Side-chain changes in a minibinder against a HIT domain-containing protein

Target, a HIT domain-containing protein from Pseudomonadota: MFKLHKKLLKTTHSVANLNLCTARLMDNAKFPWLILIPKRKNVKQILDLNKKDQIKLMEEIDYCSRVMKKAFGAFNLNVEKIGNIIPQLHIHIIARKKKDSSWPLSVWVVKGKPYKKTHLSETIKKIQKLI

Starting design, a minibinder of 94 residues: LTDDERAALREFGFLLQHVGSPLAREVAEQFAEENIEEIVAAMYSLDVDAMNRAVDDLMRRFREYAQEKAGGRISAKATEQVAQTLAGMIQHNI

A model of the two together, with the target as the first chain:
Amino acid sequence: MFKLHKKLLKTTHSVANLNLCTARLMDNAKFPWLILIPKRKNVKQILDLNKKDQIKLMEEIDYCSRVMKKAFGAFNLNVEKIGNIIPQLHIHIIARKKKDSSWPLSVWVVKGKPYKKTHLSETIKKIQKLI
Amino acid sequence: LTDDERAALREFGFLLQHVGSPLAREVAEQFAEENIEEIVAAMYSLDVDAMNRAVDDLMRRFREYAQEKAGGRISAKATEQVAQTLAGMIQHNI
């Protein structure tokens, strides 16, 4: 049975339930930052998904990337799979702007800032309106 | 070193490539090696407030460590770049 890794659950907020993935917002107000987690048991790498699900994963990445670009006016999207620390497969989709906290450096080189309640609600609603 | 500790050190080394000072990167890697158990514990903590307190403490301790090891040979800017990178690595789901 699919179970979201506890660290992902504790550091993110629910946004949407897609066909393959659950979409969650990273609790970092410095960047509009979605993660997609395939709802499949024992999946760590993309290669652990069967071919049908790999195609569906790419379709959902494309879809959510377009949502994030439209919702936040992204100059660029960083789409990343890493998984060196949290092994459950999750794909980052991060909306970048030239004036964000670390441009042109990665989001990984700056301390995060938790969302305040109102900003969190507004950010989630912006994304949900386009899904 | 455990597998988690080895992975964290490797990832930190990769993330440090954006820091322009080779000396700052060397001192940062030494600090991480000496504190790797605490760093990994913070990364895997389910208590987000405790994780954030550990991050703040590790950042303060790195700033002190850099001053002790290198003094003025590492700029305040480079020291802060390292501290921010360490915080980012611990706080985000890599």

The site included the target's segment from Leu105 to Gly112, a loop around Ile85, the strand residues Met26, Trp33 and His92, and a helix bearing Lys6, Lys7 and Lys10. The binder's fourth helix lay along target Trp108 to Gly112, and its C-terminal tail reached the strands and the Ile85 loop. Its first helix met target Asn84, Leu105, Trp108 and Val109, while binder residues 43 to 48 lay near the lysine-rich helix. All structures and outcomes here were computed predictions, and none was measured.

Trial 1 put glutamate in place of Gly20 and leucine in place of Met43 in the binder, and the design ranked higher than the start. Loop position 20 had no lasting contact with the target in either form. Leu43, in the second helix, kept methionine's backbone hydrogen bond to target Lys7 and its packing against target Ile85. The contacts did not explain the gain. This design became the current lead.

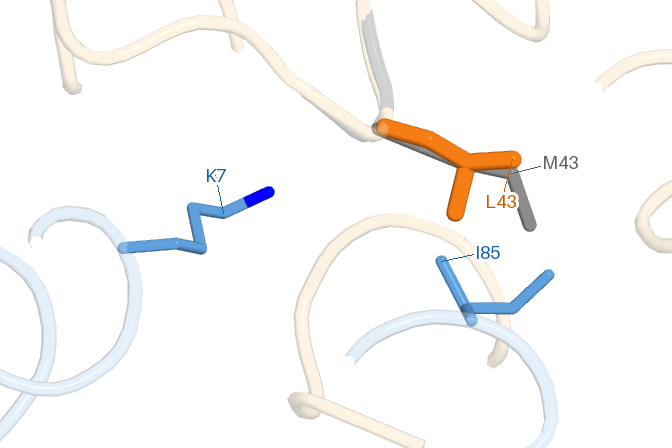
Leucine (orange) in place of binder Met43 (gray), with target Lys7 and Ile85 in blue. In every panel, a dashed line is a polar contact in that particular model; the text follows the consensus of the predictions, so the two can differ.

Trial 2, with aspartate in place of Leu46 and asparagine in place of His92, ranked lower than the current lead. Loop residue 46 traded packing against target Lys6 and Lys7 for a backbone hydrogen bond to target Lys10. Asn92, at the end of the fourth helix, kept histidine's contacts and added hydrogen bonds to target Asn28 and the Val107 backbone. In the binder's tail, Ile94 gained contacts, but Asn93 lost those with target Leu8, Thr11 and Met26. The losses may have outweighed the new bonds.

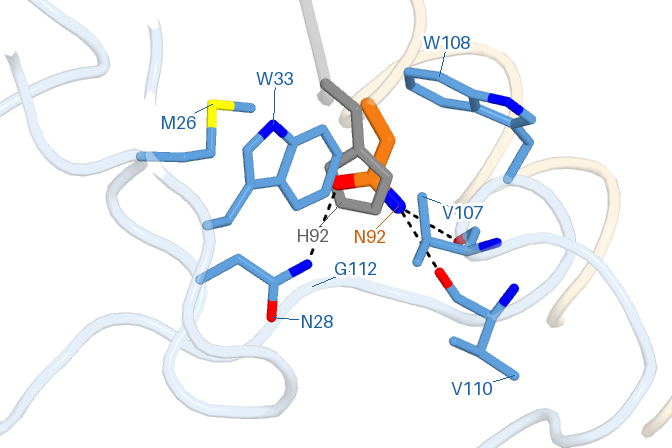
Asparagine in place of binder His92, near target Asn28, Trp33, Val107 and Trp108.

Trial 3 combined glutamate in place of Leu46, isoleucine in place of Thr85 and asparagine in place of His92. The calculation disfavored it. Glu46 lay against target Lys6 but no longer Lys7, the new isoleucine in the fourth helix met target Val109, and Asn92 formed the same extra bonds as before. Binder Ile94 lost its backbone hydrogen bonds with target Ile85 and Ile86, so a less secure tail was one possible cause.

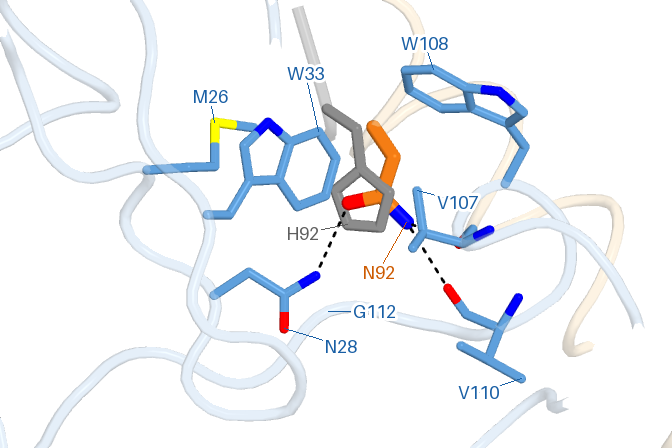
Asparagine in place of binder His92, with target Met26, Asn28, Trp33 and Val110 among its neighbours.

In trial 4, methionine in place of Ala8 and tryptophan in place of Gly88 were predicted to be severely damaging. Ala8, in the first helix, had only brushed target Ile85, while Gly88, in the fourth, sat close to target Trp108, Val110 and Lys111. The variant could not be placed reliably on the target. A bulky indole may have found no room where glycine had been, though the two changes were not separated.

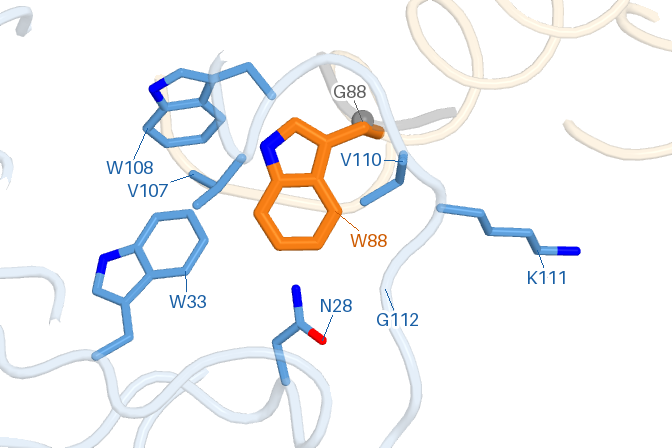
Tryptophan in place of binder Gly88, near target Trp33, Trp108, Val110 and Lys111.

Trial 5 introduced asparagine in place of Glu11, valine in place of Tyr44 and leucine in place of Gly88, and ranked far lower. No dependable complex emerged. In the current lead, Glu11 hydrogen-bonded to target Asn84, and Tyr44 both lay against target Ile85 and bonded to its backbone. Shorter side chains may have fallen short of that loop, and leucine may have crowded position 88.

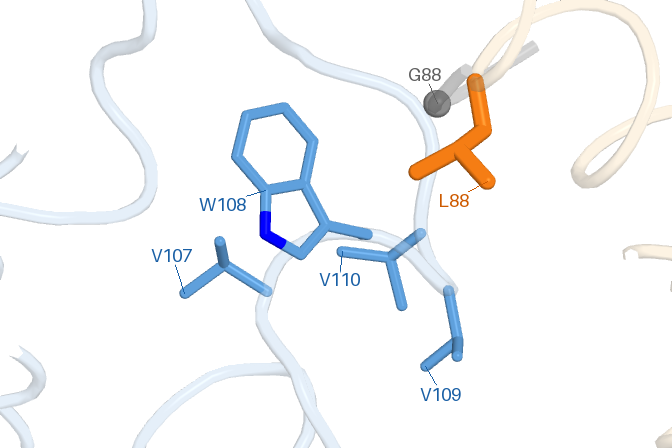
Leucine in place of binder Gly88, beside target Val107 to Val110.

Trial 6 placed glutamine in place of Leu43 and alanine in place of Asn93, a pair disfavored by the calculation. Polar Gln43 kept the backbone bond to target Lys7 but came away from the nonpolar target Ile85. Asn93 had touched target Leu8, Met26 and Ile86 and bonded to Thr11 and His90, whereas alanine met only target Ile85. Binder Leu15, His92 and Ile94 also lost contacts, which suggested a wider loosening.

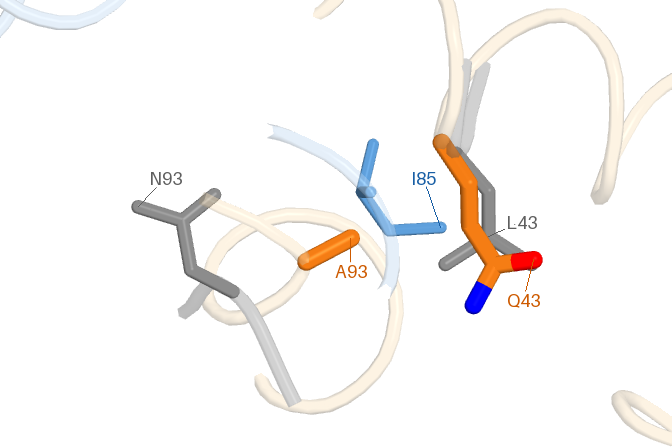
Alanine in place of binder Asn93 and glutamine in place of Leu43, with target Ile85 and the old binder laid onto the new pose.

Trial 7 brought glutamine in place of Glu11, tyrosine in place of Met89 and asparagine in place of His92. The set was predicted to be advantageous. Met89 had only grazed target Trp108, but Tyr89 packed against it, as aromatic rings often do, and their backbones formed a hydrogen bond. Asn92, whose amide can both donate and accept hydrogen bonds, again engaged target Asn28 and the Val107 and Val110 backbones, and its own backbone now bonded to target Trp108. Binder Gln84 gained a backbone bond with target Lys111, and binder Ile94 reached target Met26.

The costs included position 11's bond to target Asn84 and some contacts of binder Leu46 and Asn93. Since Asn92 had also appeared in lower-ranking designs, its value probably depended on the accompanying changes. All three were carried into the current lead.

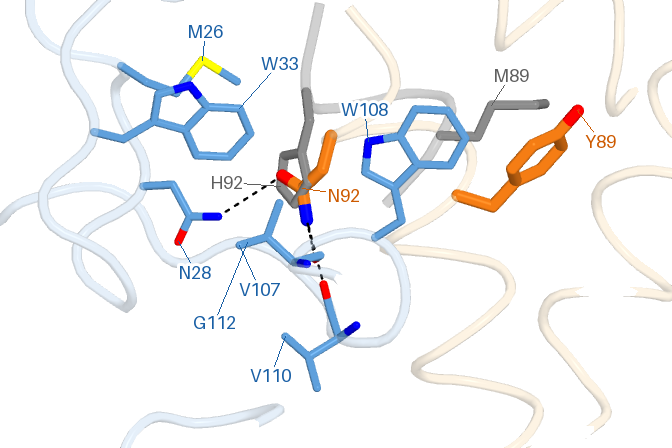
Asparagine in place of binder His92 and tyrosine in place of Met89, near target Asn28, Trp33 and Trp108.

With leucine in place of His18 and isoleucine in place of Gln91, trial 8 ranked far below the current lead. His18, in the first helix, had rested on target Leu105 and Val109, and Gln91, in the fourth, had bonded to the backbone of target Gly112. An isoleucine side chain cannot make that bond, but the variant's placement was too uncertain to show which change mattered.

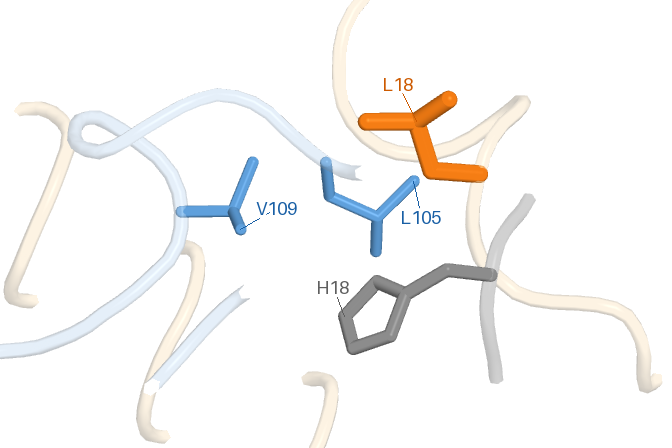
Leucine in place of binder His18, with target Leu105 and Val109.

Trial 9 put threonine in place of Ala8 and aspartate in place of Leu46, and the calculation favored it. Position 8 had no persistent target contact before or after, and position 46 stayed at the fringe of target His5, Lys6 and Lys7. A negative charge might suit those lysines, but the contacts gave no clear explanation, and acidic residues here had accompanied lower ranks on an earlier background in trials 2 and 3. Both changes joined the current lead.

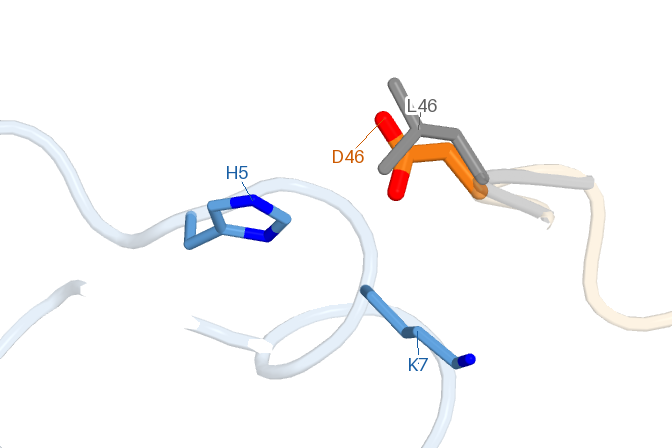
Aspartate in place of binder Leu46, with target His5 and Lys7.

In trial 10, glutamate in place of Gln84 and serine in place of Thr85 were predicted to be tolerated, leaving the rank about level. Glu84 kept the bonds to the backbone of target Lys111, packed against that residue and formed a salt bridge with target Lys30. Ser85 touched target Val109 and bonded to its backbone. The added contacts brought no net benefit, perhaps because polar groups must shed water to pair up. The current lead was retained.

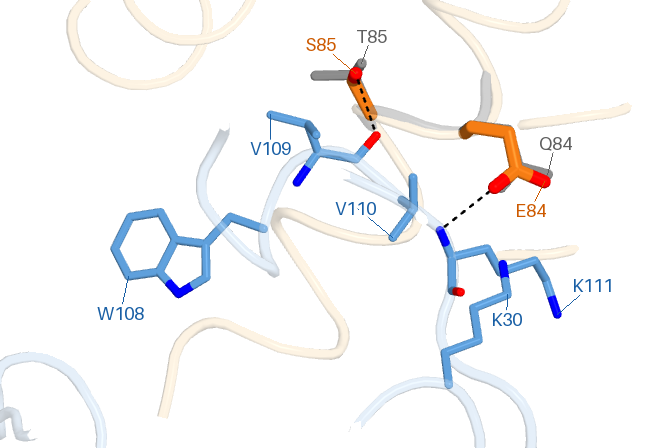
Glutamate in place of binder Gln84 and serine in place of Thr85, near target Lys30, Val109 and Lys111.

Trial 11 combined glutamate in place of Ser45, threonine in place of Asp46 and serine in place of Met51. It ranked lower. Loop position 45 lost its backbone bond to target Lys7, and position 51, in the third helix, lost a marginal contact with the same lysine. Thr46 settled against target Lys6 and Lys7, which apparently did not make up for the other effects.

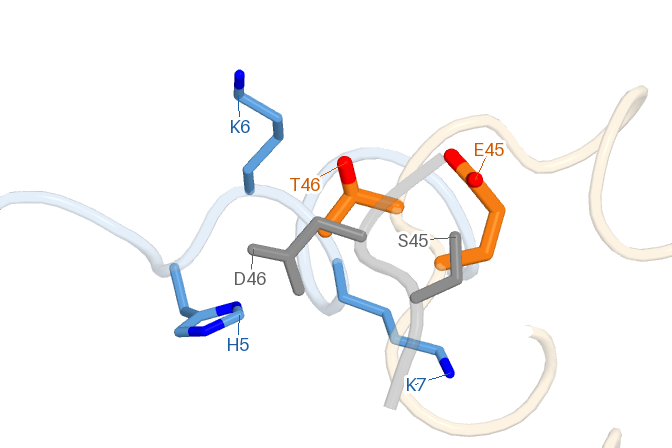
Threonine in place of binder Asp46 and glutamate in place of Ser45, with target His5, Lys6 and Lys7.

Trial 12, with glutamate in place of Gln91 and isoleucine in place of Asn92, was strongly disfavored by the calculation. It gave no trustworthy arrangement of the two chains. The original amides had bonded to target Asn28 and the backbones of target Val107, Val110 and Gly112. Neither a charged glutamate nor an isoleucine side chain can donate a hydrogen bond, so much of that network was probably lost.

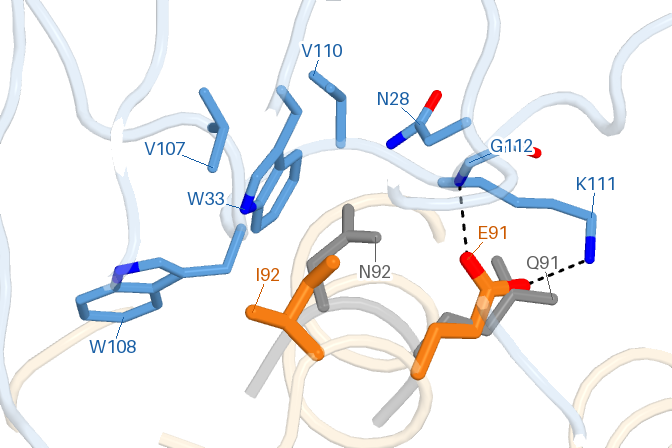
Isoleucine in place of binder Asn92 and glutamate in place of Gln91, near target Asn28, Val107, Val110 and Gly112.

Trial 13 put methionine in place of Leu43 and phenylalanine in place of Tyr89, which was predicted to be damaging. Both positions kept their backbone hydrogen bonds, but Met43 did not pack against target Ile85, nor Phe89 against target Trp108. Tyrosine's hydroxyl may have helped to seat the ring. Methionine had reached target Ile85 in the starting design, so its fit seemed to depend on context.

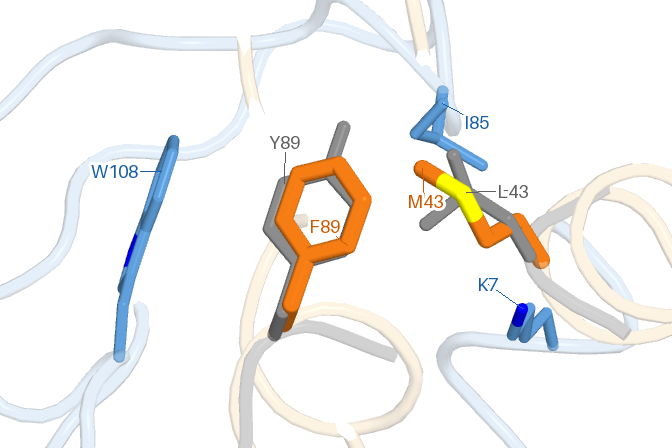
Methionine in place of binder Leu43 and phenylalanine in place of Tyr89, with target Lys7, Ile85 and Trp108.

Trial 14 paired isoleucine in place of Thr85 with phenylalanine in place of Tyr89 and ranked far lower. Phe89 again lacked the packing against target Trp108. The isoleucine pressed on target Val109, while binder His18 lost that same partner and binder Gln84 lost its backbone-to-backbone bond with target Lys111. The larger side chain may have displaced useful neighbours, a cost that new contacts from binder Gln11 and Asp46 did not offset.

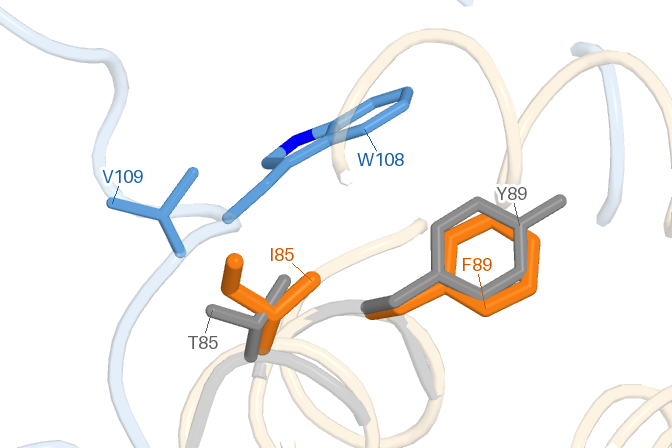
Isoleucine in place of binder Thr85 and phenylalanine in place of Tyr89, with target Trp108 and Val109.

In trial 15, methionine in place of Gly88 and leucine in place of Asn93 were predicted to be highly damaging. Asn93 had lain against target Trp108, with Gly88 close by, and the variant had no reliable placement. Every larger residue tried at position 88 had ended this way. That pointed to a lack of space, although each had come with other changes.

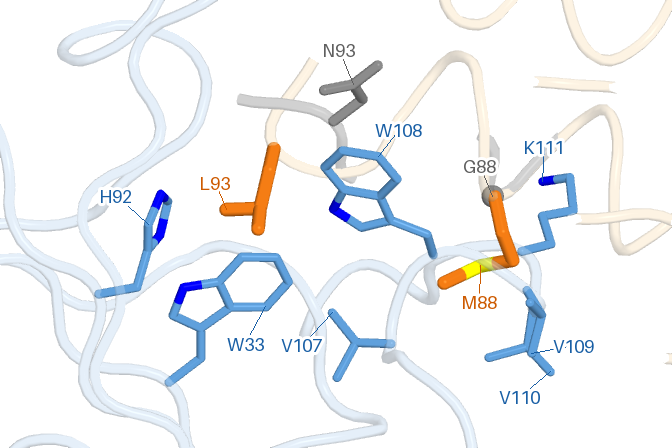
Leucine in place of binder Asn93 and methionine in place of Gly88, laid onto the earlier design's pose near target Trp33, His92 and Trp108.

Trial 16 introduced glutamate in place of Ser45, tryptophan in place of Met59 and aspartate in place of Gln84. The calculation disfavored it heavily. Glu45 kept the backbone bond to target Lys7 this time, and the losses centred on target Lys111. Met59, in the third helix, had packed against that lysine and Gln84 had bonded to its backbone, but their replacements hardly reached it. Tryptophan may have been too rigid, and aspartate too short, given that glutamate had preserved the bonds in trial 10.

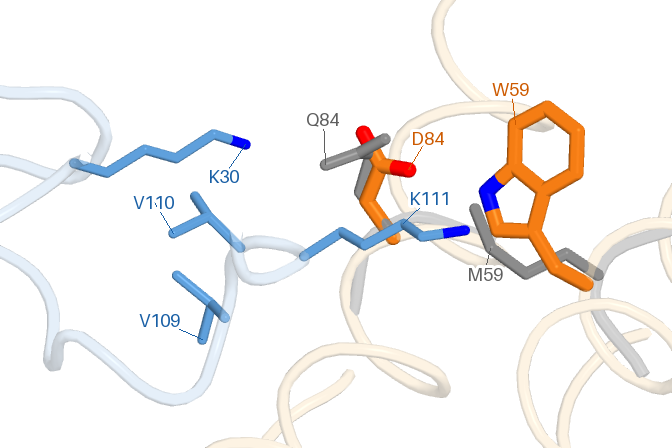
Aspartate in place of binder Gln84 and tryptophan in place of Met59, with target Lys30 and Val109 to Lys111.

With methionine in place of Leu43 and methionine in place of Tyr89, trial 17 ranked far lower. These positions lost their packing against target Ile85 and Trp108, respectively. Although binder Gln11 now met target Trp108, the backbone bonds from binder Asn92 to that residue and from binder Ile94 to target His92 disappeared. The design differed from trial 13 only at position 89 and fell further, suggesting that an aromatic ring served better there than a flexible chain.

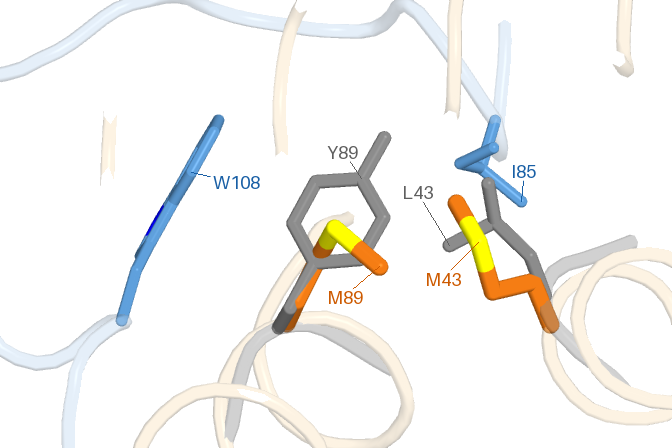
Methionine in place of both binder Leu43 and Tyr89, with target Ile85 and Trp108.

Trial 18 put isoleucine in place of Thr85 and leucine in place of Gln91, and was predicted to be very damaging. Leu91 leaned on target Lys111 but gave up the hydrogen bond to target Gly112. As in trial 14, the isoleucine met target Val109, binder His18 lost that contact, and binder Gln84 lost its backbone pairing with target Lys111. The repeated pattern implicated the isoleucine, though the missing Gln91 bond may also have counted.

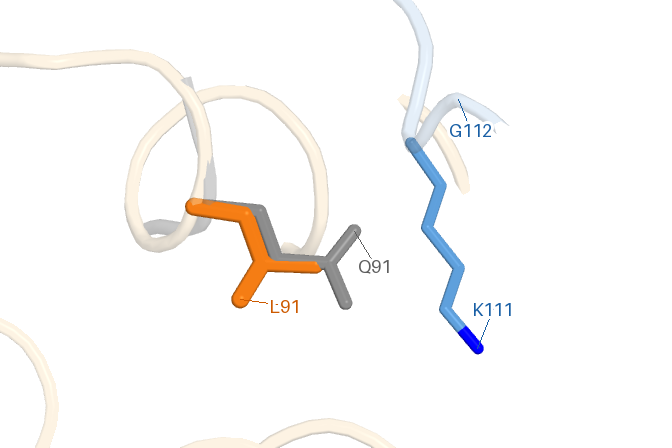
Leucine in place of binder Gln91, with target Lys111 and Gly112.

The best design overall came from trial 9. It ranked far higher than the start, and its interface was predicted with confidence. It carried Glu20 and Leu43 from trial 1, Gln11, Tyr89 and Asn92 from trial 7, and Thr8 and Asp46 from trial 9.

Final design: LTDDERATLRQFGFLLQHVESPLAREVAEQFAEENIEEIVAALYSDDVDAMNRAVDDLMRRFREYAQEKAGGRISAKATEQVAQTLAGYIQNNI

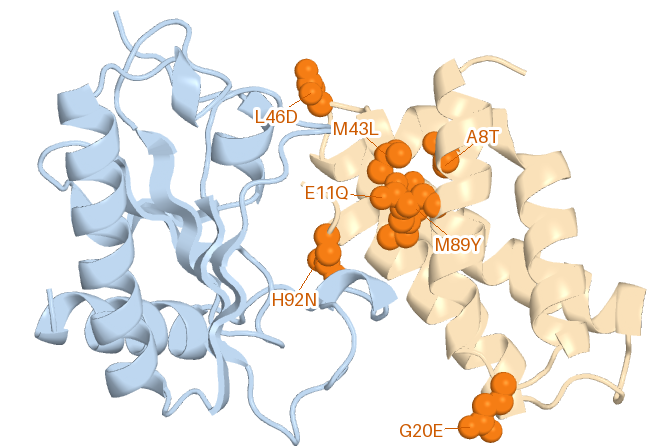
The whole final complex, with the target in pale blue, the binder in pale orange and the side chains that differ from the start as orange spheres.

Because changes came in groups, the preferences at single positions remained inferences. The predictions favored a fourth helix lying close along target Val107 to Gly112 and hydrogen-bonding to its backbone. On the binder, that meant a long polar side chain at 84 (glutamine, with glutamate tolerated alongside Ser85), a small hydroxyl-bearing residue at 85, glycine at 88, tyrosine at 89 against target Trp108, and the amides Gln91 and Asn92.

Around that helix, the favored design set binder His18 against target Leu105 and Val109, binder Leu43 and Tyr44 against target Ile85, and binder Ile94 against target Met26, Ile86 and His92. Target Lys111 was held by a salt bridge from binder Asp56 and by packing from binder Met59 and Ala87. The predictions disfavored designs with bulk at binder position 88, isoleucine at 85, a shortened side chain at 84, nonpolar residues at 91 or 92, or phenylalanine or methionine in place of Tyr89. Extra contacts alone did not ensure a higher rank, particularly when backbone hydrogen bonds were lost in exchange.